Interviewer: The target is an NAD(P)-binding domain-containing protein from leotiomyceta: MAHQIKNVALAGATGSLGSCILQALVKTGRFNVTLLSRKAINNVPSGVTVQVVDFESVSALTTALEGQDALIDATSAPDPSLAIRLIDAAVAAGVYRLIPPEFSADPSNTKTRSLAAFQGKVKTLEHIQKLADDGKITWTAICNHAFLDWGLRTKFLAIDLENRKISYLNDGNTAFPHTTLASVATAVANVLSKPEETKNRTCYIFNRQMTQRELANLAKKALGDGGWEEEDLDMNQVFDEAMAKLQAGQVSFEVIRDIVRYSVSSQEYVRRFGNADNELLGVGALGDEELVALVKEIAGEKTAA

The starting design is a 66-residue minibinder: GLTDEMYDFASSVAYFLKQEGVKYDVKSPIFKKFVRDIIKFHQPKSNDADDPKVVQELLDYFKKLF

Predicted starting complex, target first:
């Protein structure tokens, strides 16, 4: 018997992924969408409700989640205390499906999950899995590895389109999945439309599995070969130096970025390509022409307005 | 003003730093710059990273987390 998901709560709707998820949910026309937020949100799509709620209060979150069939936690890199409060509130409110804040590397890869940066995700996933084993809730995690478009826009993928600079993570030959924000958002909406097929498991999606060198070559094809500055980074050295700066109290965005980049720099951390749920969840392949067009689009933005 | 993304990012960073056992001075110029960079990363076209009230609000949030 299929459980019907109609009433959907979304945390993190103003973020890069969450805003795409909101648009995908609204586009289906199938869901009553409620946004959970610390502050009022302006300019929400017609018919979308905003619940301003104290994210520190399990009881307030429980009240806000009453009558919801699903909760999507699209908050940025998970704080396990917040994610666990959302899970506990969802259980207390009788939510059927929770999508936890994974949206990254393969949670079955123990090498990746051993990194300190992923320990919040480890604790969060263990918590909801235990509750699901007890029949208290169902869950679906999404593994999409790198956010292709976000990673180019933010320079997280170490390809700087604006300054034509490529910093190869090691030799740049580690192949890993890449997925656009829009494709992840489509997959989320389809998980909720197919609750039985996606119950209590990780779904694996990608638009393209490729190396950093392949992506860099497509960027050169899109923008021309001239003017590129290229370097190889020893990522063990980069990581060790970033951790040493952190331990010396020298916190910076670049230090945190370098620590996180380590997790996509070698095949040990992204070695599993897994079975794809692409067809089930409506995620299409991206060929060279689509990638060239995406690079041109992002390079033409200069910076988001 | 501060968005939910900035609060969530701050919570995750604070959790990571505490897990590593690292002592941080939230009043230092280094940490204040880090806070401004968080704001700029999430709202690159906004002047909020230059608004001392917005910066102080995120610093105060970090103080509660540590």
């Amino acid at each position: 018997m299929a459980h019907q998901i109609k009433n959907v709560a979304l945390a993190g709707a103003t973020g890069s992924l969450g805003s795409c998820i909101l648009q995908a949910l609204v586009k289906t026309g199938r869901f009553n969408v409620t946004l959970l937020s610390r502050k009022a949100i302006n300019n929400v799509p017609s018919g979308v409700t905003v619940q301003v709620v104290d994210f520190e209060s399990v009881s307030a979150l429980t009240t806000a989640l009453e009558g919801q069939d699903a909760l999507i936690d699209a908050t940025s890199a998970p704080d396990p205390s917040l994610a666990i409060r959302l899970i506990d509130a969802a259980v207390a409110a009788g939510v059927y499906r929770l999508i936890p804040p994974e949206f990254s590397a393969d949670p079955s890869n123990t090498k990746t999950r051993s990194l300190a940066a992923f320990q919040g995700k480890v604790k969060t996933l263990e918590h909801i899995q235990k509750l699901a084993d007890d029949g208290k809730i169902t869950w679906t995690a999404i593994c999409n590895h790198a956010f292709l478009d976000w990673g180019l826009r933010t320079k997280f993928l170490a390809i700087d389109l604006e300054n034509r600079k490529i910093s190869y993570l090691n030799d740049g030959n580690t192949a890993f999945p890449h997925t656009t924000l829009a494709s992840v958002a489509t997959a989320v909406a389809n998980v909720l439309s197919k609750p039985e097929e996606t119950k209590n498991r990780t779904c694996y999606i990608f638009n393209r599995q490729m190396t950093q060198r392949e992506l860099a070559n497509l960027a050169k094809k899109a923008l021309g070969d001239g003017g590129w500055e290229e370097e190889d980074l020893d990522m063990n050295q980069v990581f060790d130096e970033a951790m040493a700066k952190l331990q010396a109290g020298q916190v910076s965005f670049e230090v945190i970025r370098d620590i996180v980049r380590y997790s996509v720099s070698s095949q040990e951390y992204v070695r599993r390509f897994g079975n794809a749920d692409n067809e089930l969840l409506g995620v299409g392949a991206l060929g060279d022409e689509e990638l060239v067009a995406l690079v041109k689009e992002i390079a033409g933005e200069k910076t988001a307005a | 003003g501060l968005t939910d993304e900035m609060y969530d990012f701050a919570s995750s960073v604070a959790y990571f730093l505490k897990q590593e056992g690292v002592k941080y001075d939230v009043k230092s110029p280094i940490f204040k710059k880090f806070v401004r960079d968080i704001i700029k990363f999430h709202q690159p076209k906004s002047n909020d990273a230059d608004d001392p009230k917005v910066v102080q609000e995120l610093l105060d949030y970090f103080k509660k987390l540590f």

Where do they meet?

Designer: The binder's first helix runs from the target's Thr14 and Arg38 loops, past its Thr75 to Pro80 stretch, to Ala116 and Leu246. The second helix covers target Val251, Phe253 and Trp150. Every structure and binding effect here is predicted, and none is measured.

Interviewer: What does the binder substitution p.Glu20Lys do?

Designer: Glu20 rests against target Met243. The mutant underperforms the starting design in silico, so the start remains the incumbent, our best design so far. Lysine only grazes target Ala116 and Gln247, and binder Glu5 and Ser11 lose contacts, suggesting a shift along the helix.

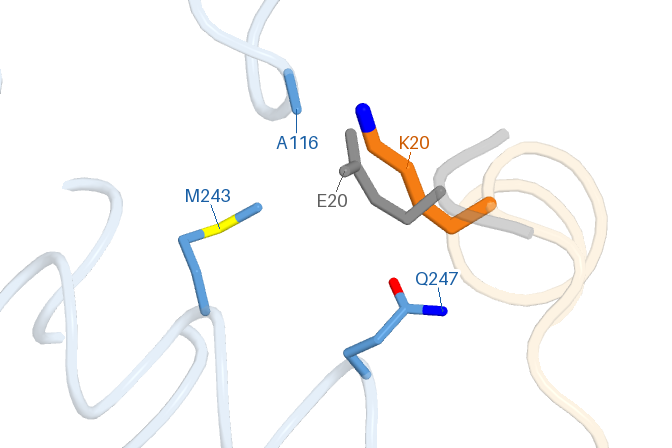
The p.Glu20Lys site, with the old side chain gray, the new one orange, and target Ala116, Met243 and Gln247 blue. Throughout, dashed lines are the polar contacts of just the one model drawn; the text follows the consensus of the predictions, so the two can differ.

Interviewer: What about p.Leu2Phe, p.Phe31Leu and p.Asp37Arg together?

Designer: Leu2 brushes target Lys39, Phe31 leans on target Val251, and Asp37 lies near the like-charged target Glu254. The calculation strongly disfavors this mutant. It cannot be placed reliably on the target, so there are no contacts to explain why.

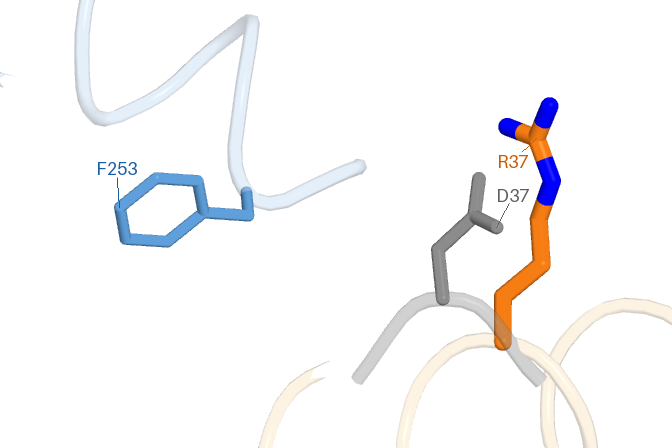
The p.Asp37Arg site with target Phe253.

Interviewer: And p.Phe9Tyr?

Designer: Phe9, in the first helix, meets target Phe253. The mutant outperforms the incumbent in silico and replaces it. Tyrosine keeps the same partner, so the contacts do not reveal what its hydroxyl adds.

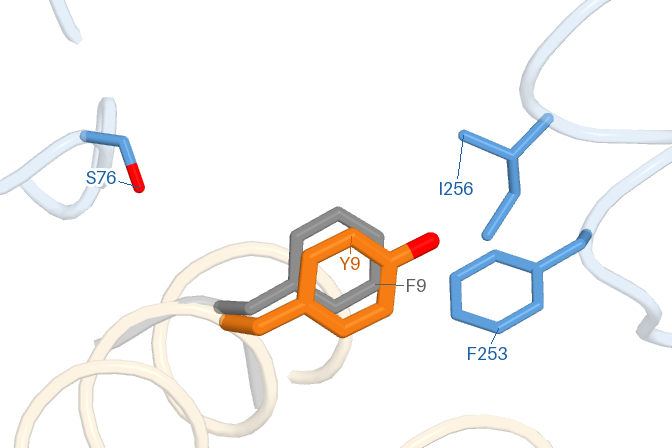
The p.Phe9Tyr site with target Ser76, Phe253 and Ile256.

Interviewer: How does p.Asp50Glu fare?

Designer: Asp50 sits in a loop with no lasting target contact. The calculation rates the mutant about level, and the incumbent stays. Glutamate also finds no partner, as might be expected for a similar acid away from the interface.

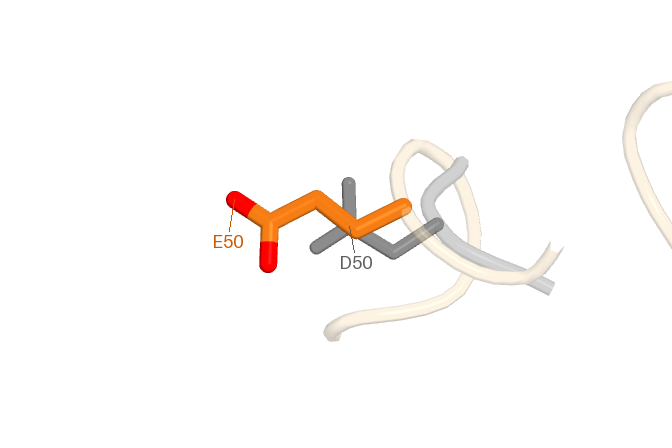
The p.Asp50Glu site, with no target residue near enough to draw.

Interviewer: What happens with p.Leu2Trp, p.Ile30Phe and p.Phe31Val?

Designer: Leu2's backbone hydrogen-bonds to target Lys39. In the second helix, Ile30 skims target Gly249 to Val251, and Phe31 presses against that valine. This mutant underperforms by a wide margin in silico. Trp2 meets target Lys39 and Phe30 meets target Gln250, but Val31 has no stable partner, and binder Asp4 and Gln19 each lose a contact. Valine may be too short, though its effect is not isolated.

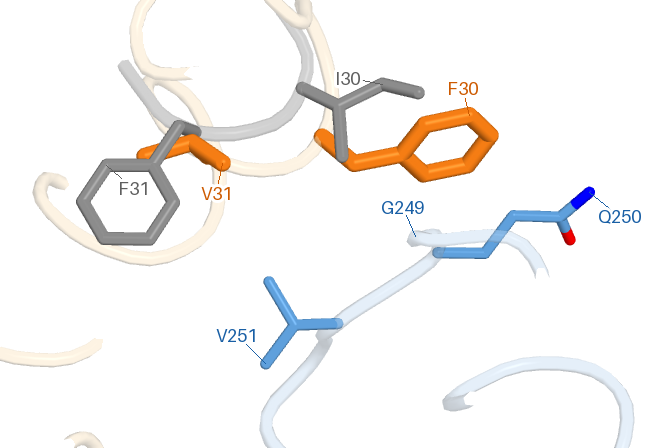
The p.Ile30Phe and p.Phe31Val sites with target Gly249, Gln250 and Val251.

Interviewer: And p.Phe66Lys?

Designer: Phe66 ends the binder chain and has no regular partner on the target. The mutant is favored by the calculation and becomes the incumbent. Lysine makes no steady contact either, while binder Leu17 replaces Phe31 against target Val251. A charged residue may suit the chain end better than a hydrophobic ring, but the contacts offer no direct explanation.

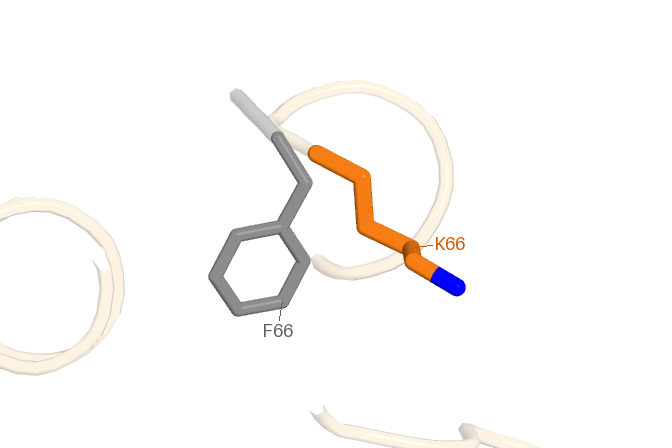
The p.Phe66Lys site, with no target residue within drawing range.

Interviewer: What about p.Glu5Tyr, p.Tyr9Ala and p.Ser12His, all in the first helix?

Designer: Glu5 hydrogen-bonds to target Thr14 and Gly15, Tyr9 touches target Phe253, and Ser12 lies against target Ala77 and Pro78. The combination outperforms the incumbent in silico, and all three are carried forward. Tyr5 spans target Thr14, Gly15, Thr75 and Ser76, with its backbone bonded to Thr14. Ala9 loses touch with the target, His12 meets target Pro78, and binder Thr3 and Asp4 gain contacts with target Thr14. The ring bridging two loops plausibly helps, but cannot take sole credit.

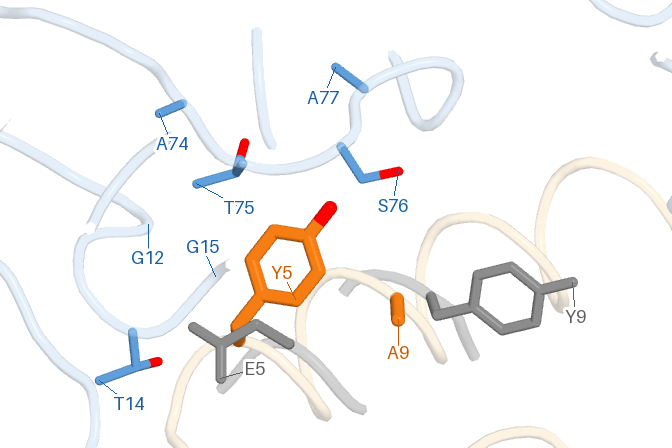
The p.Glu5Tyr and p.Tyr9Ala sites with target residues including Thr14, Gly15, Thr75 and Ser76.

Interviewer: What does p.Pro44Leu do?

Designer: Pro44, in a loop, lightly touches target Thr303 and Ala304. The calculation disfavors the substitution. Leucine just reaches target Thr154, while binder Leu17 leaves target Leu246 and Gln19 loses its bond to target Ala116. Proline's rigidity may help position the helices.

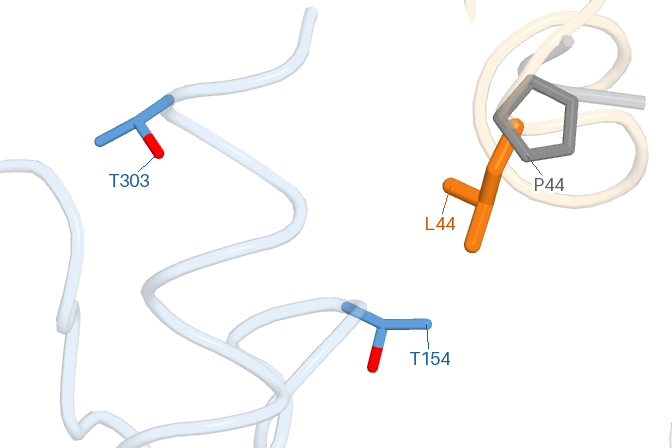
The p.Pro44Leu site with target Thr154 and Thr303.

Interviewer: And p.Tyr15Met?

Designer: Tyr15 lies over target Asp79 and Pro80 and hydrogen-bonds to target Lys123. In silico, the mutant underperforms heavily. Methionine touches target Pro78 and Pro80 but lacks the lysine bond, and binder Ser11 loses its bond to target Asp79. A flexible, nonpolar chain probably cannot replace a ring tipped with a hydroxyl.

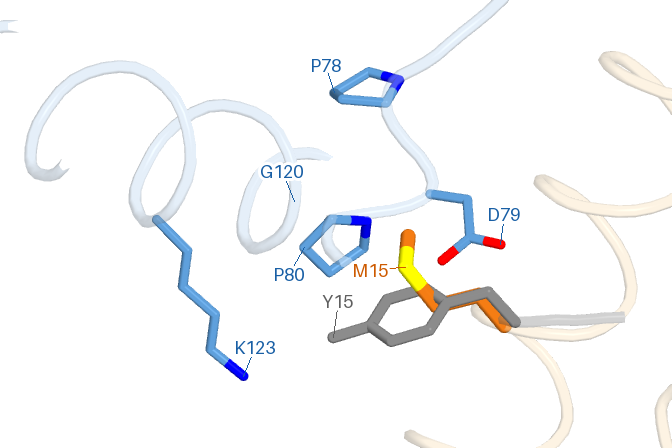
The p.Tyr15Met site with target Pro78, Asp79, Pro80, Gly120 and Lys123.

Interviewer: How about p.Phe41Leu?

Designer: Phe41, in the second helix, nestles against target Trp150, Thr154 and Phe253. The computed result is essentially a tie, so phenylalanine stays. Leucine reaches the same residues, suggesting that this patch does not require an aromatic ring.

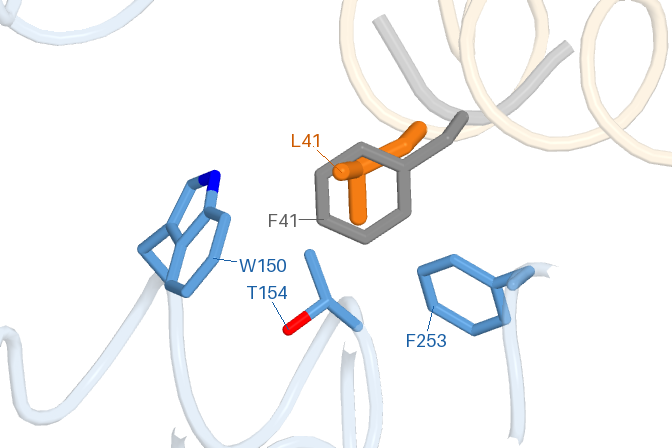
The p.Phe41Leu site with target Trp150, Thr154 and Phe253.

Interviewer: And p.Phe41Met?

Designer: Phe41 starts on that same patch, and this mutant is disfavored by the calculation. Methionine keeps all those partners too, so contacts alone do not explain it. Its flexible chain may cost more to hold still than leucine or phenylalanine.

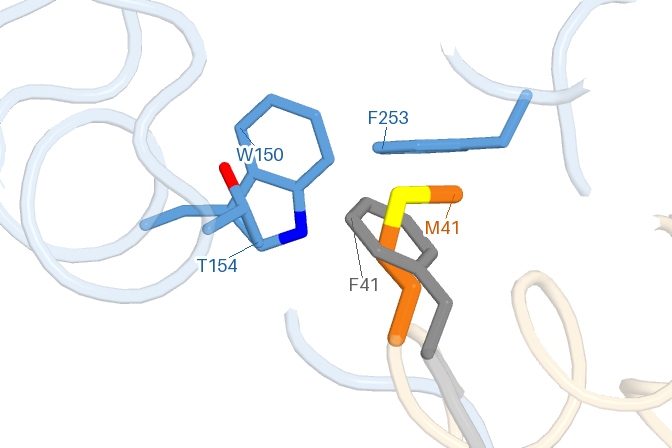
The p.Phe41Met site with target Trp150, Thr154 and Phe253.

Interviewer: What comes of p.Asp8Glu, p.Leu17Val and p.Asn47Asp?

Designer: Asp8 forms a salt bridge with target Arg38 and touches target Thr75. Leu17 contacts target Leu246 and Val251, and loop residue Asn47 grazes target Ala305. The calculation disfavors the mutant by a large margin. Glu8 keeps its partners and adds target Leu82, but Val17 loses target Leu246 and Asp47 has no steady partner. Binder Asp4 and Tyr5 also lose their backbone bonds to target Thr14. Either the longer acid or the shorter, less helix-friendly valine could unseat the helix.

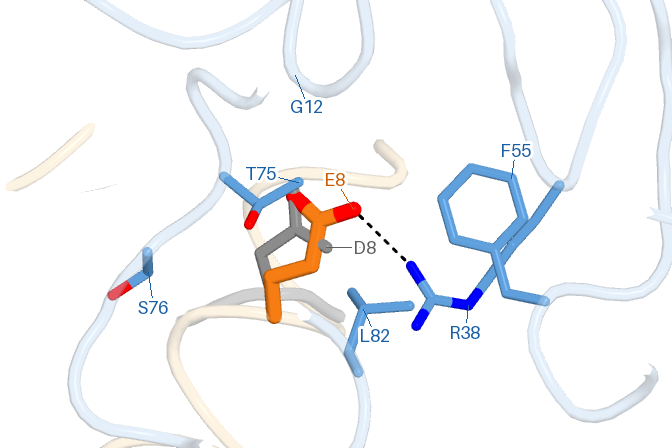
The p.Asp8Glu site with target residues including Arg38, Thr75 and Leu82.

Interviewer: And p.Tyr5Asn, p.Phe16Met and p.Leu17Ile?

Designer: Tyr5 bridges the target's Thr14 and Thr75 loops, Phe16 sits among target Ala116, Ala117, Leu246 and Ile259, and Leu17 touches target Leu246 and Val251. The mutant greatly underperforms in silico. Asn5 retains only target Gly15, Met16 meets both alanines and target Ile256, and Ile17 keeps only target Val251. Thinner packing at the loops and around target Leu246 is a likely cause, though the substitutions cannot be separated.

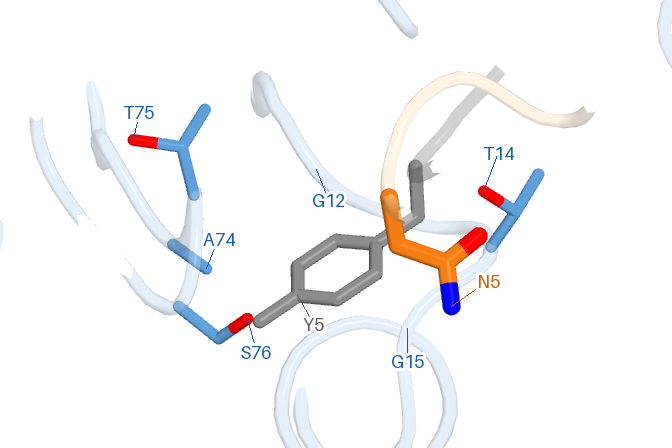
The p.Tyr5Asn site with target residues including Thr14, Gly15, Thr75 and Ser76.

Interviewer: What about p.Tyr5Arg, p.Leu17Met and p.Glu20Gln?

Designer: Tyr5 and Leu17 start as just described, while Glu20 now touches target Leu246 and bonds through its backbone to target Gln247. This combination is strongly disfavored by the calculation. Met17 preserves leucine's partners, and Gln20 keeps the backbone bond but moves to target Met243. Arg5 holds the target's Thr14 loop yet loses its Thr75 and Ser76. That again points to the missing ring, without proving it responsible.

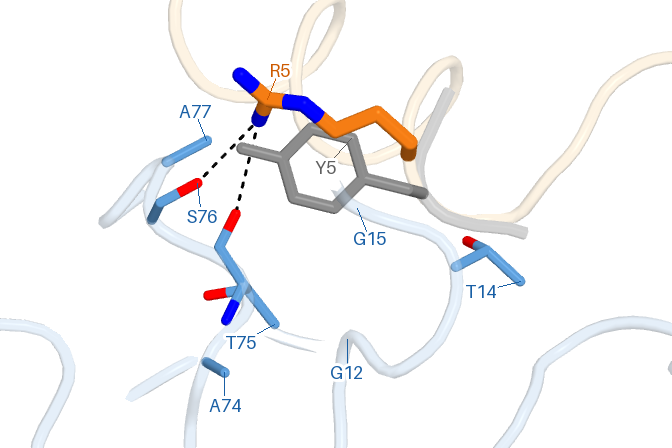
The p.Tyr5Arg site with target residues including Thr14, Gly15, Thr75 and Ser76.

Interviewer: How does p.Tyr15Ile compare?

Designer: Tyr15 has its bond to target Lys123 and its seat on target Asp79 and Pro80. The mutant underperforms sharply in silico. Isoleucine keeps the seat but not the bond, and binder residues 3 to 5 lose contacts with target Thr14. As with methionine, hydrophobic contact alone seems insufficient.

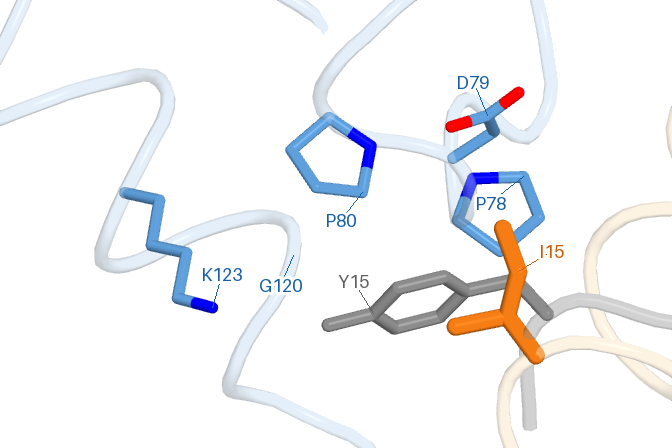
The p.Tyr15Ile site with target Pro78, Asp79, Pro80, Gly120 and Lys123.

Interviewer: And p.Leu2Glu, p.Asp4Gln and p.Val22Ile?

Designer: Leu2's backbone bonds to target Lys39. Asp4 forms a salt bridge with target Arg38 and also engages target Thr14 and Ser37, while loop residue Val22 touches target Leu246 and Gln247. The calculation heavily disfavors this mutant. Glu2 moves to target Thr14, Gln4 touches only target Phe55, and Ile22 keeps only target Leu246. Losing the aspartate's charge pairing and hydrogen bonds is a plausible cause, though the other substitutions may contribute.

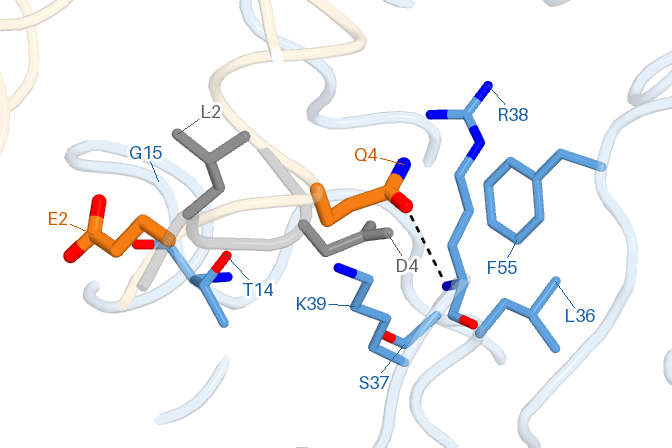
The p.Asp4Gln and p.Leu2Glu sites with target residues including Thr14, Arg38, Lys39 and Phe55.

Interviewer: What does p.His12Ser do?

Designer: His12 rests on target Pro78. The calculation finds little difference, so histidine stays. Serine instead hydrogen-bonds to the backbone of target Ala77, perhaps an even trade. This reversal suggests that the earlier triple mutant owes its advantage to position 5, position 9 or both.

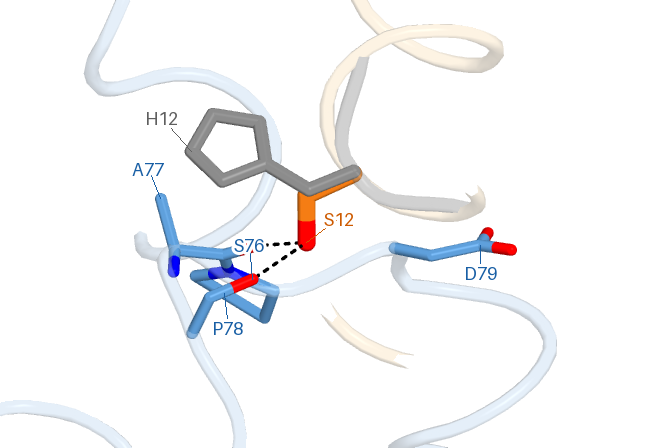
The p.His12Ser site with target Ser76, Ala77, Pro78 and Asp79.

Interviewer: Which design is best overall?

Designer: The incumbent, which carries p.Glu5Tyr, p.Phe9Ala, p.Ser12His and p.Phe66Lys relative to the start. It far outperforms that design in silico, and its interface is confidently predicted. Its sequence is: GLTDYMYDAASHVAYFLKQEGVKYDVKSPIFKKFVRDIIKFHQPKSNDADDPKVVQELLDYFKKLK

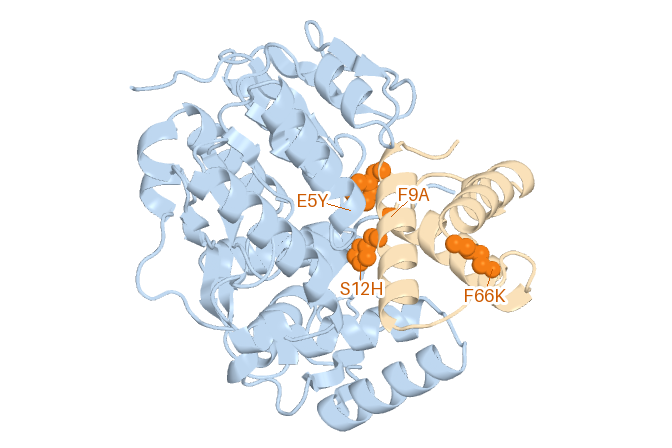
The whole final complex, with the target pale blue, the binder pale orange, and side chains that differ from the start as orange spheres.

Interviewer: What does this target want from a binder?

Designer: The predictions favor a first helix with acids at positions 4 and 8 facing target Arg38, a tyrosine at 5 spanning the target's Thr14 and Thr75 loops, and a tyrosine at 15 reaching target Lys123. Of these, only Tyr15 is supported by single substitutions.

They also favor keeping hydrophobic Phe16, Leu17, Phe31 and Phe34 against the target surface from Leu246 to Ile259, although that advice rests on contacts and combined mutants. Binder position 41 accepts phenylalanine or leucine, position 12 accepts histidine or serine, and the chain end does better with lysine than phenylalanine. The calculation disfavors methionine or isoleucine at 15, lysine at 20, methionine at 41 and leucine in place of Pro44.